Designing a minibinder against arsenate reductase

The surface that the binder covers on arsenate reductase is mostly helical, with loops at its edges, and it mixes nonpolar side chains with glutamines and charged residues. The starting minibinder, 91 residues long, meets it with its second and third helices. All structures and effects described here come from computation, and none from experiment.

Target sequence: MTTNVLILCTHNSARSVLSEGMLNHLARQFGRDVRAYSAGSSPSGRINPFAIEVLANAGVEVGDFRSKSWDEFVNPDAPQMRVVITVCDSAAEEECPYWPGSPVKVHWGYPDPSNAEGGDEKKRQAFELTRQAIAYRMLQLLLLPIEDMSNAELQGTLQRLAGN

Starting binder: SLKKRAEKLIKRLKKAKKELKKLENKAKDKELKEEIDYSYEYVFPNVERFLFFVLAELPKNEEEWEELLKFVEKVIEEQEKKIEKYKKEMQ

The two are predicted to dock like this:
């Protein structure tokens, strides 16, 4: 059974897009039956072009990203999530809806790379460093025997991975 | 062995981490210092935990191990190159 992972950030424009892209790419690369989705509480309607750039440079397919509301995932016909990950502090503080299937919830926050100063090259580097931090945490998730773990075991493990 | 290769990668990463901390302490430019600090706080701990996790969890097969280690090795190489770039920017 596919393990569905929902990744949330307020605007669904940068960190959650990097997370969705990296997790899906790595899952394919390493033959894991994991599918990532991303959404926001107040989606901007656009994808940050630096997120697209660093994902493309890493070999990730970038054609299908869409900034979208988390409301799409509370629908009973939506994929049921095993895990919900917040990647920005504002999303972690928001009252989220009840997710069908009662997924494990964890916060894996990252500084907002859109805030990098010093011009486009510095911003590009901030996005690339964020992509790397996300990628290595996502690899740890992909190595877990999720189908064999209870929700309590998974919660505890994912919480330990939340450290820096 | 792949396990020994992972251990060597962990040693390389720890060395790079120490060099980054020294550069962070020396850096005068706020934006450069923030970039170095991000690598130190967010990138390196996740790479280290991943390598330790791999050593503890033993992947399903040798080919998967190989791909995982190649991926990490590329990232360590990019961090080492970035450290050299930071050194030049600080001169």
């Amino acid at each position: 059974m596919t393990t569905n992972v929902l990744i949330l950030c307020t605007h669904n424009s940068a960190r959650s897009v990097l997370s969705e892209g990296m997790l899906n790419h790595l899952a394919r690369q390493f033959g894991r039956d994991v599918r990532a989705y991303s959404a926001g509480s107040s989606p901007s309607g656009r994808i940050n072009p630096f997120a697209i750039e660093v994902l493309a440079n890493a070999g990730v397919e970038v054609g299908d990203f869409r900034s979208k509301s988390w409301d799409e995932f509370v629908n009973p016909d939506a994929p049921q999530m095993r895990v919900v990950i917040t990647v920005c502090d504002s999303a972690a503080e928001e009252e989220c809806p009840y997710w069908p299937g009662s997924p494990v919830k964890v916060h894996w926050g990252y500084p907002d790379p859109s805030n990098a100063e010093g011009g486009d090259e510095k911003k590009r580097q901030a996005f690339e460093l964020t992509r790397q931090a996300i990628a290595y945490r996502m690899l740890q998730l992909l190595l877990l025997p999720i189908e064999d773990m209870s929700n309590a075991e998974l919660q505890g493990t994912l919480q330990r991975l939340a450290g820096n | 062995s792949l396990k020994k290769r992972a251990e060597k990668l962990i040693k390389r990463l720890k060395k790079a981490k120490k060099e980054l901390k020294k550069l962070e302490n020396k850096a005068k430019d706020k934006e450069l210092k923030e970039e170095i600090d991000y690598s130190y706080e967010y990138v390196f701990p996740n790479v280290e935990r991943f390598l330790f996790f791999v050593l503890a969890e033993l992947p399903k097969n040798e080919e998967e191990w190989e791909e995982l280690l190649k991926f990490v090795e590329k990232v360590i190489e990019e961090q080492e190159k970035k450290i050299e770039k930071y050194k030049k920017e600080m001169q």

Each variant is compared with the parent, the best design so far. Replacements are always in the binder, and target residues are identified as such.

1. Q: Does the variant with Tyr38Lys, Asn46Trp, Arg49Tyr and Phe71Val represent an improvement in predicted binding? A: No, a large regression. No reliable complex emerges, so only the old contacts can guide us. On helix 2, Tyr38 lies against target Pro111, Leu129 and Thr130, Asn46 hydrogen-bonds to target Arg137, and Arg49 sits near that same arginine. On helix 3, Phe71 meets target Leu26 and Leu139. Losing two aromatic contacts while forcing tryptophan into a polar site may be too much at once.

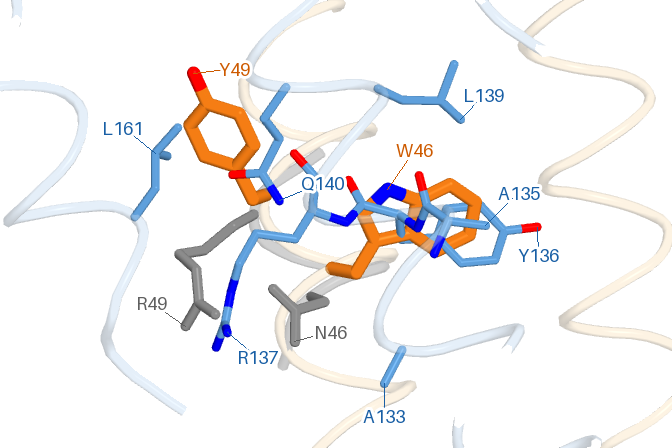
Asn46Trp and Arg49Tyr near target Tyr136, Arg137 and Gln140, with the variant laid onto the parent's pose, old side chains gray, new ones orange and target residues blue. Here and below, any dashes link polar atoms that lie close in one sampled model; the text goes by what most predictions agree on, which may be fewer bonds.

2. Q: Evaluate Val43Trp, Arg49Gln, Phe53Arg and Val54Ile, all on helix 2: better binder, worse binder, or equivalent? A: A far worse binder in the prediction, with no dependable placement on the target. Val43 fits against target Leu129, Gln132 and Ala133, where tryptophan may lack room. Phe53 covers target Leu143 and Leu144, poor partners for a charge, while Val54 only grazes that patch. The four effects cannot be separated.

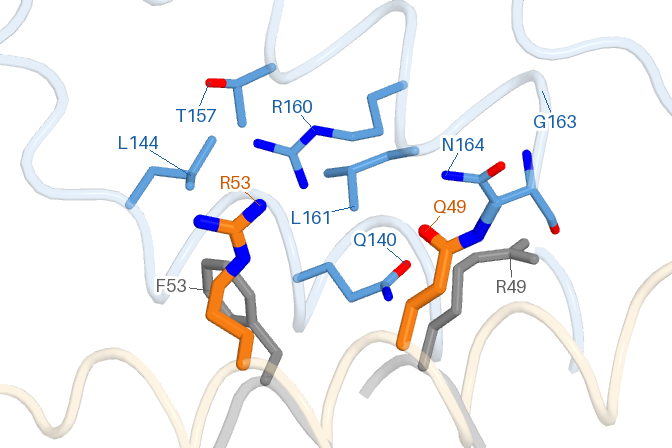
Arg49Gln and Phe53Arg with target Gln140, Leu144 and Leu161.

3. Q: Do Glu35Ser, Arg49Ala and Phe71Asp strengthen or weaken the modelled complex? A: They weaken it greatly, and its arrangement becomes uncertain. Serine cannot keep the salt bridge from Glu35, on helix 2, to target Lys122. Alanine cannot keep Arg49's hydrogen bond to the backbone of target Gly163. Aspartate at 71 would put a charge among leucines, which is probably costly.

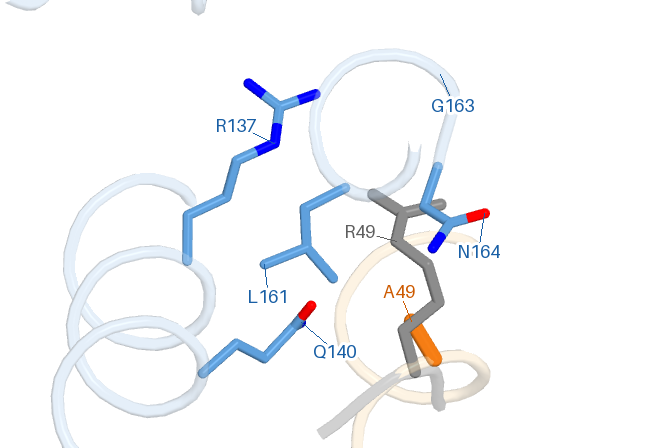
Arg49Ala with target Arg137, Gln140 and Gly163.

4. Q: What are Val47Leu, Arg49Gln and Val75Leu likely to do to binding? A: Likely enhance it. Both leucines, one on each helix, keep the valines' contact with target Tyr136. Neutral Gln49 removes the like-charge pairing with target Arg137 and hydrogen-bonds to target Gln140 and the backbone of Leu161. Binder Asn46 also gains a bond to the backbone of target Ala133. Relieved repulsion and fuller packing may both contribute, and this variant becomes the parent.

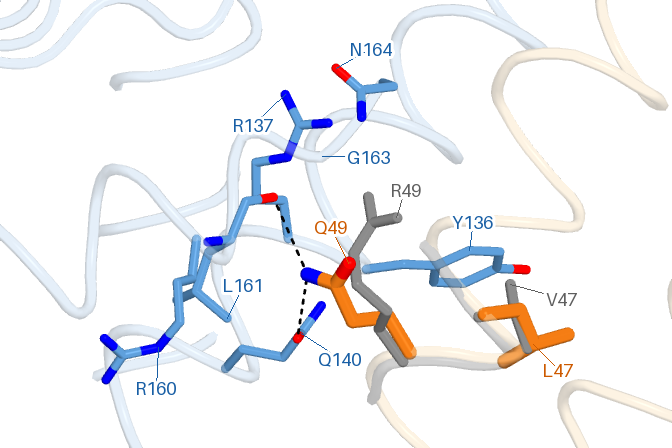
Arg49Gln and Val47Leu with target Tyr136, Arg137, Gln140 and Leu161.

5. Q: Do Glu67Lys and Lys82Arg, both on helix 3, improve predicted binding? A: Yes, an improvement. Position 67 makes no lasting contact with either side chain. Arg82 keeps the lysine's contact with target Leu129 and adds a hydrogen bond to target Gln132, as its broad guanidinium group is well suited to do. That bond is the visible explanation, although the arginine is not tested alone. Both replacements are carried forward.

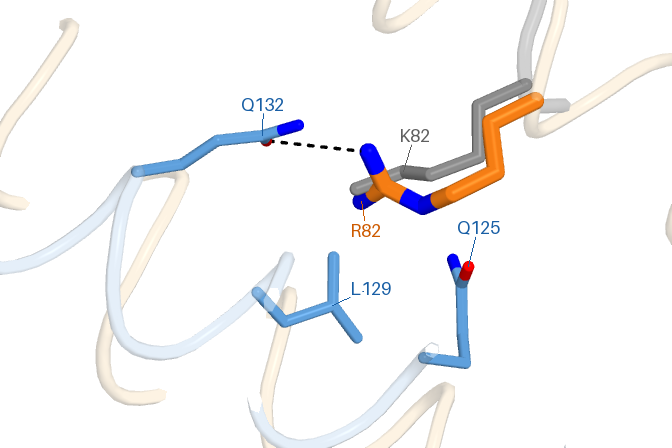
Lys82Arg with target Gln125, Leu129 and Gln132.

6. Q: Evaluate Tyr38Arg, Phe50Gln, Phe71Ala and Arg82Phe: better, worse, or equivalent? A: Predicted to be much worse, with no trustworthy binding geometry. Three aromatic rings leave the interface together, including Phe50 on helix 2, which rests on target Leu139, Gln140 and Leu143. Phenylalanine at 82 also cannot hydrogen-bond to target Gln132. The combined loss plausibly leaves too little to hold the binder in place.

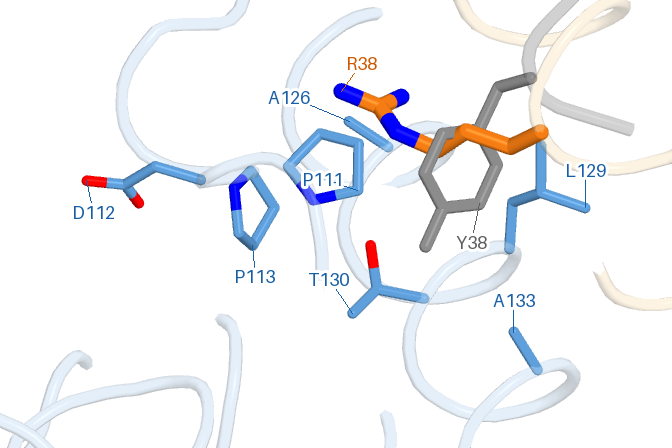
Tyr38Arg with target Pro111, Leu129 and Thr130.

7. Q: Do Gln49Phe, Phe50Glu and Leu75Thr strengthen or weaken the complex? A: They weaken it sharply in the model, which finds no convincing fit. Phenylalanine lacks the polar group that links Gln49 to target Asn164, and threonine offers target Tyr136 less surface than leucine does. Glutamate at 50 would face target Leu139 and Leu143, where shedding water from a charge is likely to be expensive.

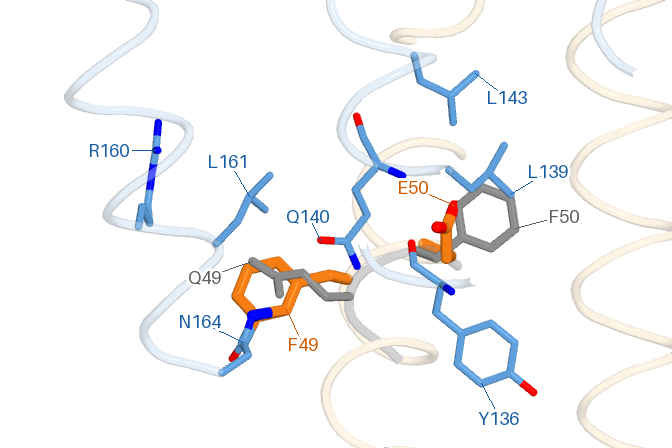
Gln49Phe and Phe50Glu with target Leu139, Gln140, Leu143 and Leu161.

8. Q: What are Gln49Glu and Leu68Arg likely to do to binding? A: Likely diminish it. Glu49 still touches target Gln140 but loses Leu161 and the hydrogen bond to Asn164, perhaps because a carboxylate cannot donate hydrogen bonds as an amide can. On helix 3, Leu68 lies against target Phe30, whereas arginine only brushes target Leu143. Either loss could account for the decline.

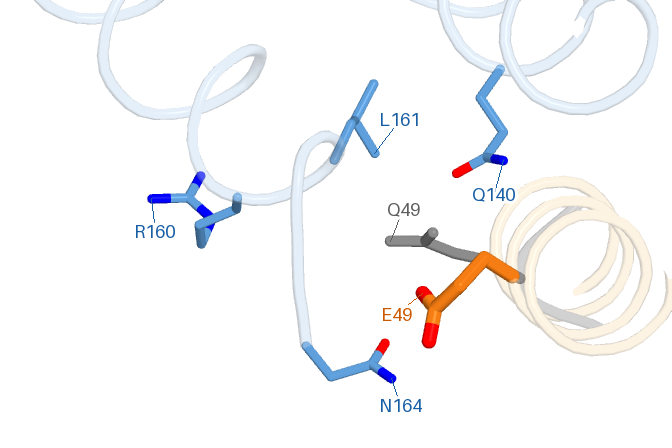
Gln49Glu with target Gln140, Leu161 and Asn164.

9. Q: Is the variant with Tyr38Trp, Tyr42Ile and Arg82Glu an improvement in computed binding? A: No, a major regression. Trp38 keeps target Pro111 and Leu129 and reaches Pro113, but loses both the contact and the hydrogen bond with Thr130. Ile42, a turn further along helix 2, still meets target Pro111. Glu82 gives up target Leu129 and Gln132 for a bond to Gln125. A larger ring may be no substitute for tyrosine's hydroxyl, though position 82 confounds the comparison.

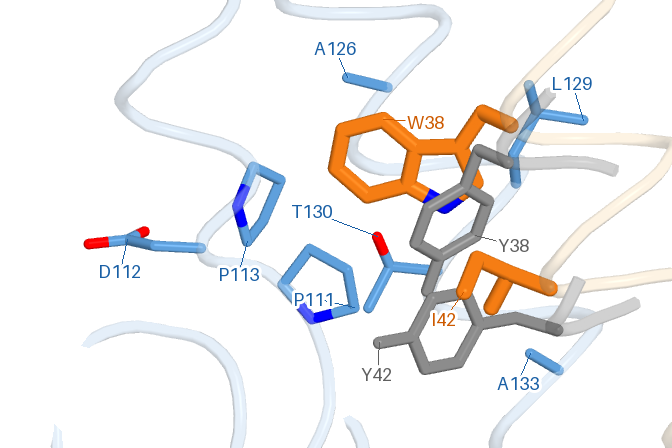
Tyr38Trp and Tyr42Ile with target Pro111, Pro113, Leu129 and Thr130.

10. Q: Evaluate Phe50Ser with Phe71Asn: better, worse, or equivalent? A: A far worse binder, by prediction. Ser50 gains hydrogen bonds to target Gln140 and the backbone of Tyr136, but no longer reaches Leu143. Asn71 keeps target Phe30 and loses Leu139. The new bonds apparently cannot repay the removal of two large nonpolar groups from one hydrophobic patch.

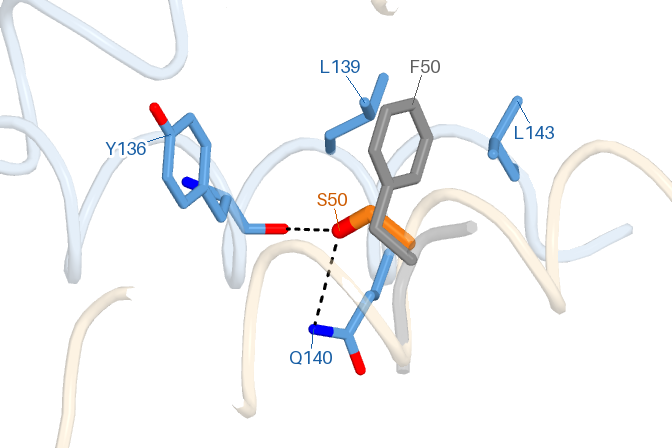
Phe50Ser with target Tyr136, Leu139, Gln140 and Leu143.

11. Q: Do Glu31Lys, Tyr42Lys, Gln49Pro and Leu68Val strengthen or weaken the complex? A: They are predicted to weaken it greatly. On helix 2, Lys31 turns a like-charge pairing with target Glu117 into a salt bridge, and Val68 on helix 3 meets target Phe30 and Leu143. However, Lys42 loses target Pro111, and Pro49 loses all of the glutamine's contacts. Proline also lacks the backbone hydrogen that a helix relies on. These costs seem to outweigh the salt bridge.

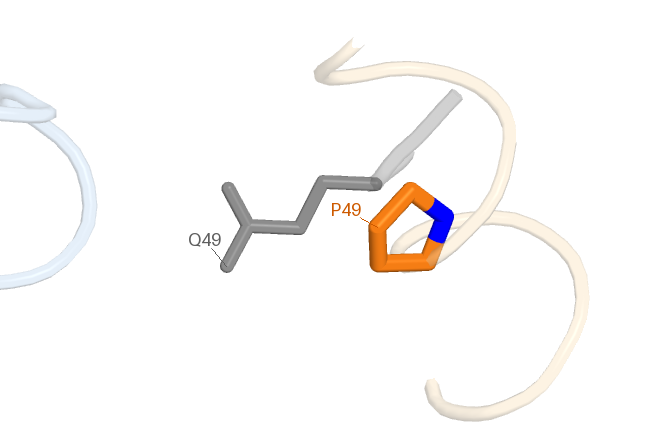
Gln49Pro, with the old binder laid onto the new pose and no target residue near enough to draw.

12. Q: What are Glu64Asp, Gln79Ile and Arg82His, all on helix 3, likely to do to binding? A: Likely diminish it a great deal. Position 64 is marginal before and after. Ile79 cannot make the glutamine's hydrogen bonds to target Gln132 and Tyr136, and His82 turns from target Leu129 and Gln132 to Gln125. Target Gln132 thus loses both partners, which suggests that this polar network matters. A new salt bridge from binder Glu89 to target Lys122 does not rescue the variant.

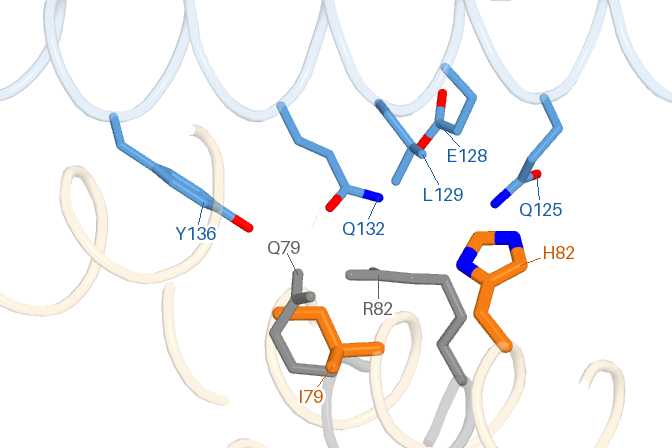
Arg82His and Gln79Ile with target Gln125, Leu129, Gln132 and Tyr136.

13. Q: Do Tyr38Asn, Tyr42Glu and Phe71Gly represent an improvement in modelled binding? A: No, a steep regression. Asn38 only skims target Pro111 and Leu129 and loses the bond to Thr130. Glu42 leaves target Pro111, and Gly71 has no side chain to offer target Phe30 or Leu139. Stripping rings from both ends of the interface probably explains the fall.

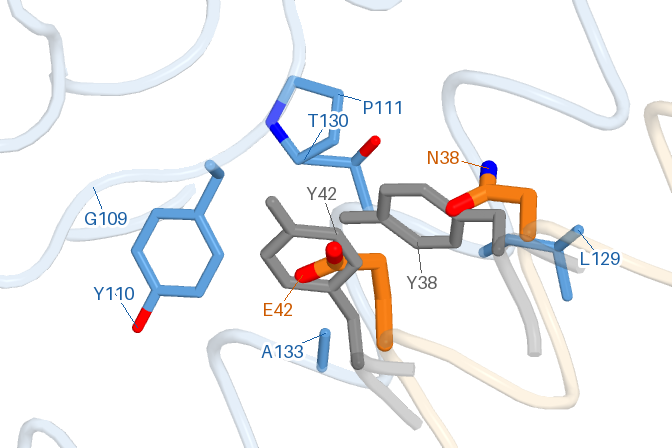
Tyr38Asn and Tyr42Glu with target Pro111, Leu129, Thr130 and Ala133.

14. Q: Evaluate Phe50Met with Arg82Glu: better, worse, or equivalent? A: A worse binder, as computed. Met50 remains nonpolar and keeps target Leu139 and Gln140, losing only Leu143. Glu82 again exchanges target Leu129 and Gln132 for a bond to Gln125. The arginine's departure is a reasonable suspect, but methionine may share the cost.

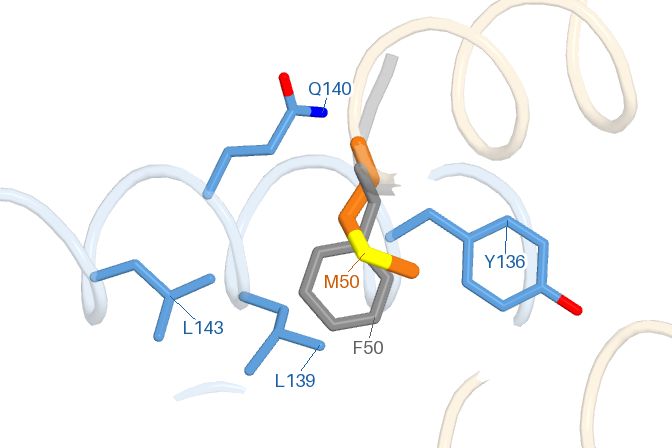
Phe50Met with target Leu139, Gln140 and Leu143.

15. Q: Do Glu31Gln, Phe53Met and Phe71Pro strengthen or weaken the predicted complex? A: They do neither, so the parent stays. Gln31 removes the negative charge near target Glu117, and Met53 keeps the ring's contacts with target Gln140, Leu143 and Leu144. Pro71 makes no persistent contact, and binder Leu68 loses target Phe30. The contacts do not explain why those losses cost so little, but they caution against blaming earlier declines on position 71 alone.

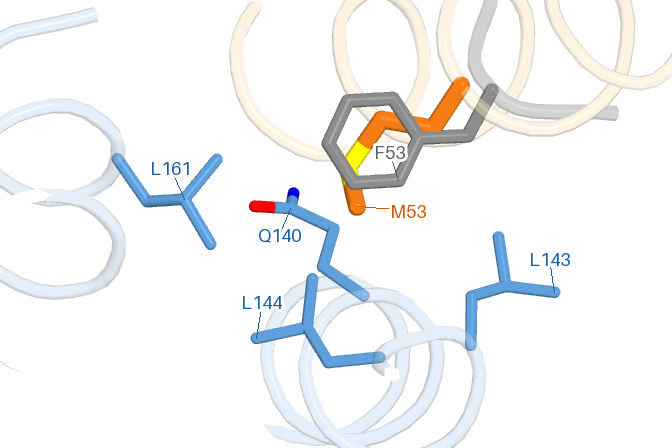
Phe53Met with target Gln140, Leu143 and Leu144.

16. Q: What are Phe50Leu, Phe53Leu, Leu75Gln and Tyr86Trp likely to do to binding? A: Likely enhance it. Leu50 keeps target Leu139 and Gln140, and Leu53 keeps only Gln140, so both cover less than the rings did. Gln75 stays against target Tyr136 and adds a hydrogen bond to it, while position 86 on helix 3 remains peripheral. Binder Lys67 now reaches target Gln29, and Phe71 regains target Leu26. The new bond and a slight reseating of helix 3 may explain the gain, though no replacement is isolated. All four pass into the new parent.

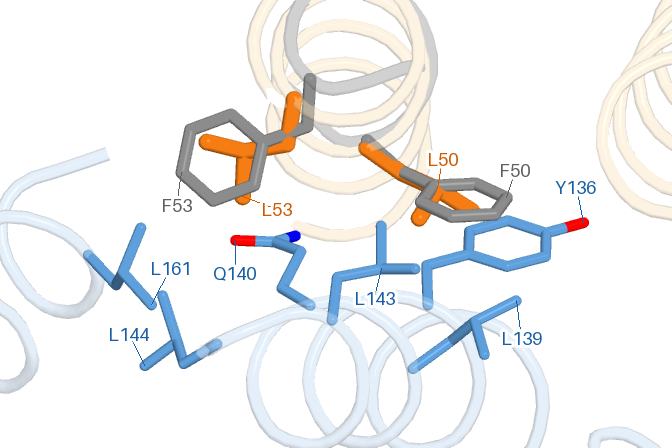
Phe50Leu and Phe53Leu with target Leu139, Gln140, Leu143 and Leu144.

17. Q: Does the variant with Tyr38Gly, Leu47Ile and Arg82Leu improve predicted binding? A: No, it is a large regression. Ile47 preserves the contact with target Tyr136, but neither Gly38 nor Leu82 holds on to the target. Both former side chains lay against target Leu129, with hydrogen bonds to Thr130 and Gln132 respectively. Binder Asn46 and Gln49 also lose bonds to target Arg137 and Gln140, suggesting that the loosening spreads along helix 2.

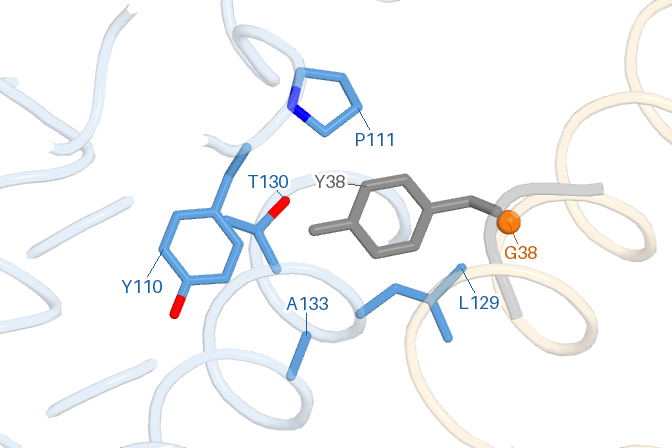
Tyr38Gly with target Pro111, Leu129 and Thr130.

The best design overall is variant 16, which has a confidently modelled interface and is predicted to bind far better than the start. It carries Val47Leu, Arg49Gln, Phe50Leu, Phe53Leu, Glu67Lys, Val75Gln, Lys82Arg and Tyr86Trp.

Final binder: SLKKRAEKLIKRLKKAKKELKKLENKAKDKELKEEIDYSYEYVFPNLEQLLFLVLAELPKNEEEWEKLLKFVEKQIEEQEKRIEKWKKEMQ

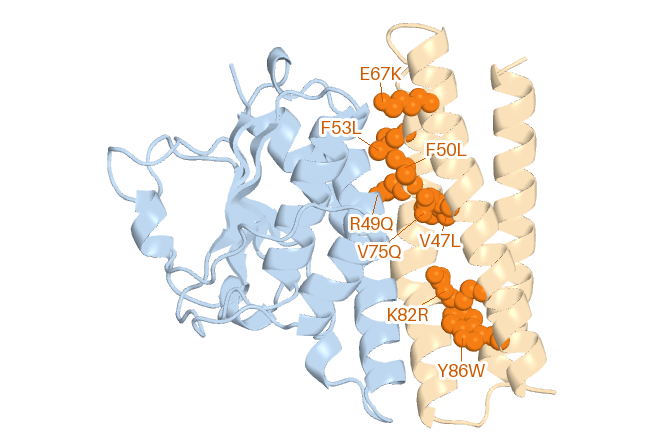
The whole final complex, with the target pale blue, the binder pale orange and side chains that differ from the start as orange spheres.

What does this target want from a binder? With the caution that every replacement comes in company, the predictions favor tyrosines at 38 and 42 around target Pro111, the first also hydrogen-bonding to target Thr130. Arginine at 82 covers target Leu129 and shares target Gln132 with the binder's Gln79. Every variant that replaces Tyr38 or Arg82 fares worse.

In the middle, the predictions favor valine at 43, leucine at 47 and glutamine at 75 around target Tyr136, with neutral amides at 46 and 49 bonding to target Gln140 and its neighbors. The patch of target Leu26, Phe30, Leu139 and Leu143 suits nonpolar side chains at 50, 68 and 71. Leucine serves at 50 and nearby 53, and phenylalanine fits 71 without being indispensable. The predictions disfavor charges or small polar groups in that patch, a charge or proline at 49, and giving up several aromatic contacts without nonpolar substitutes.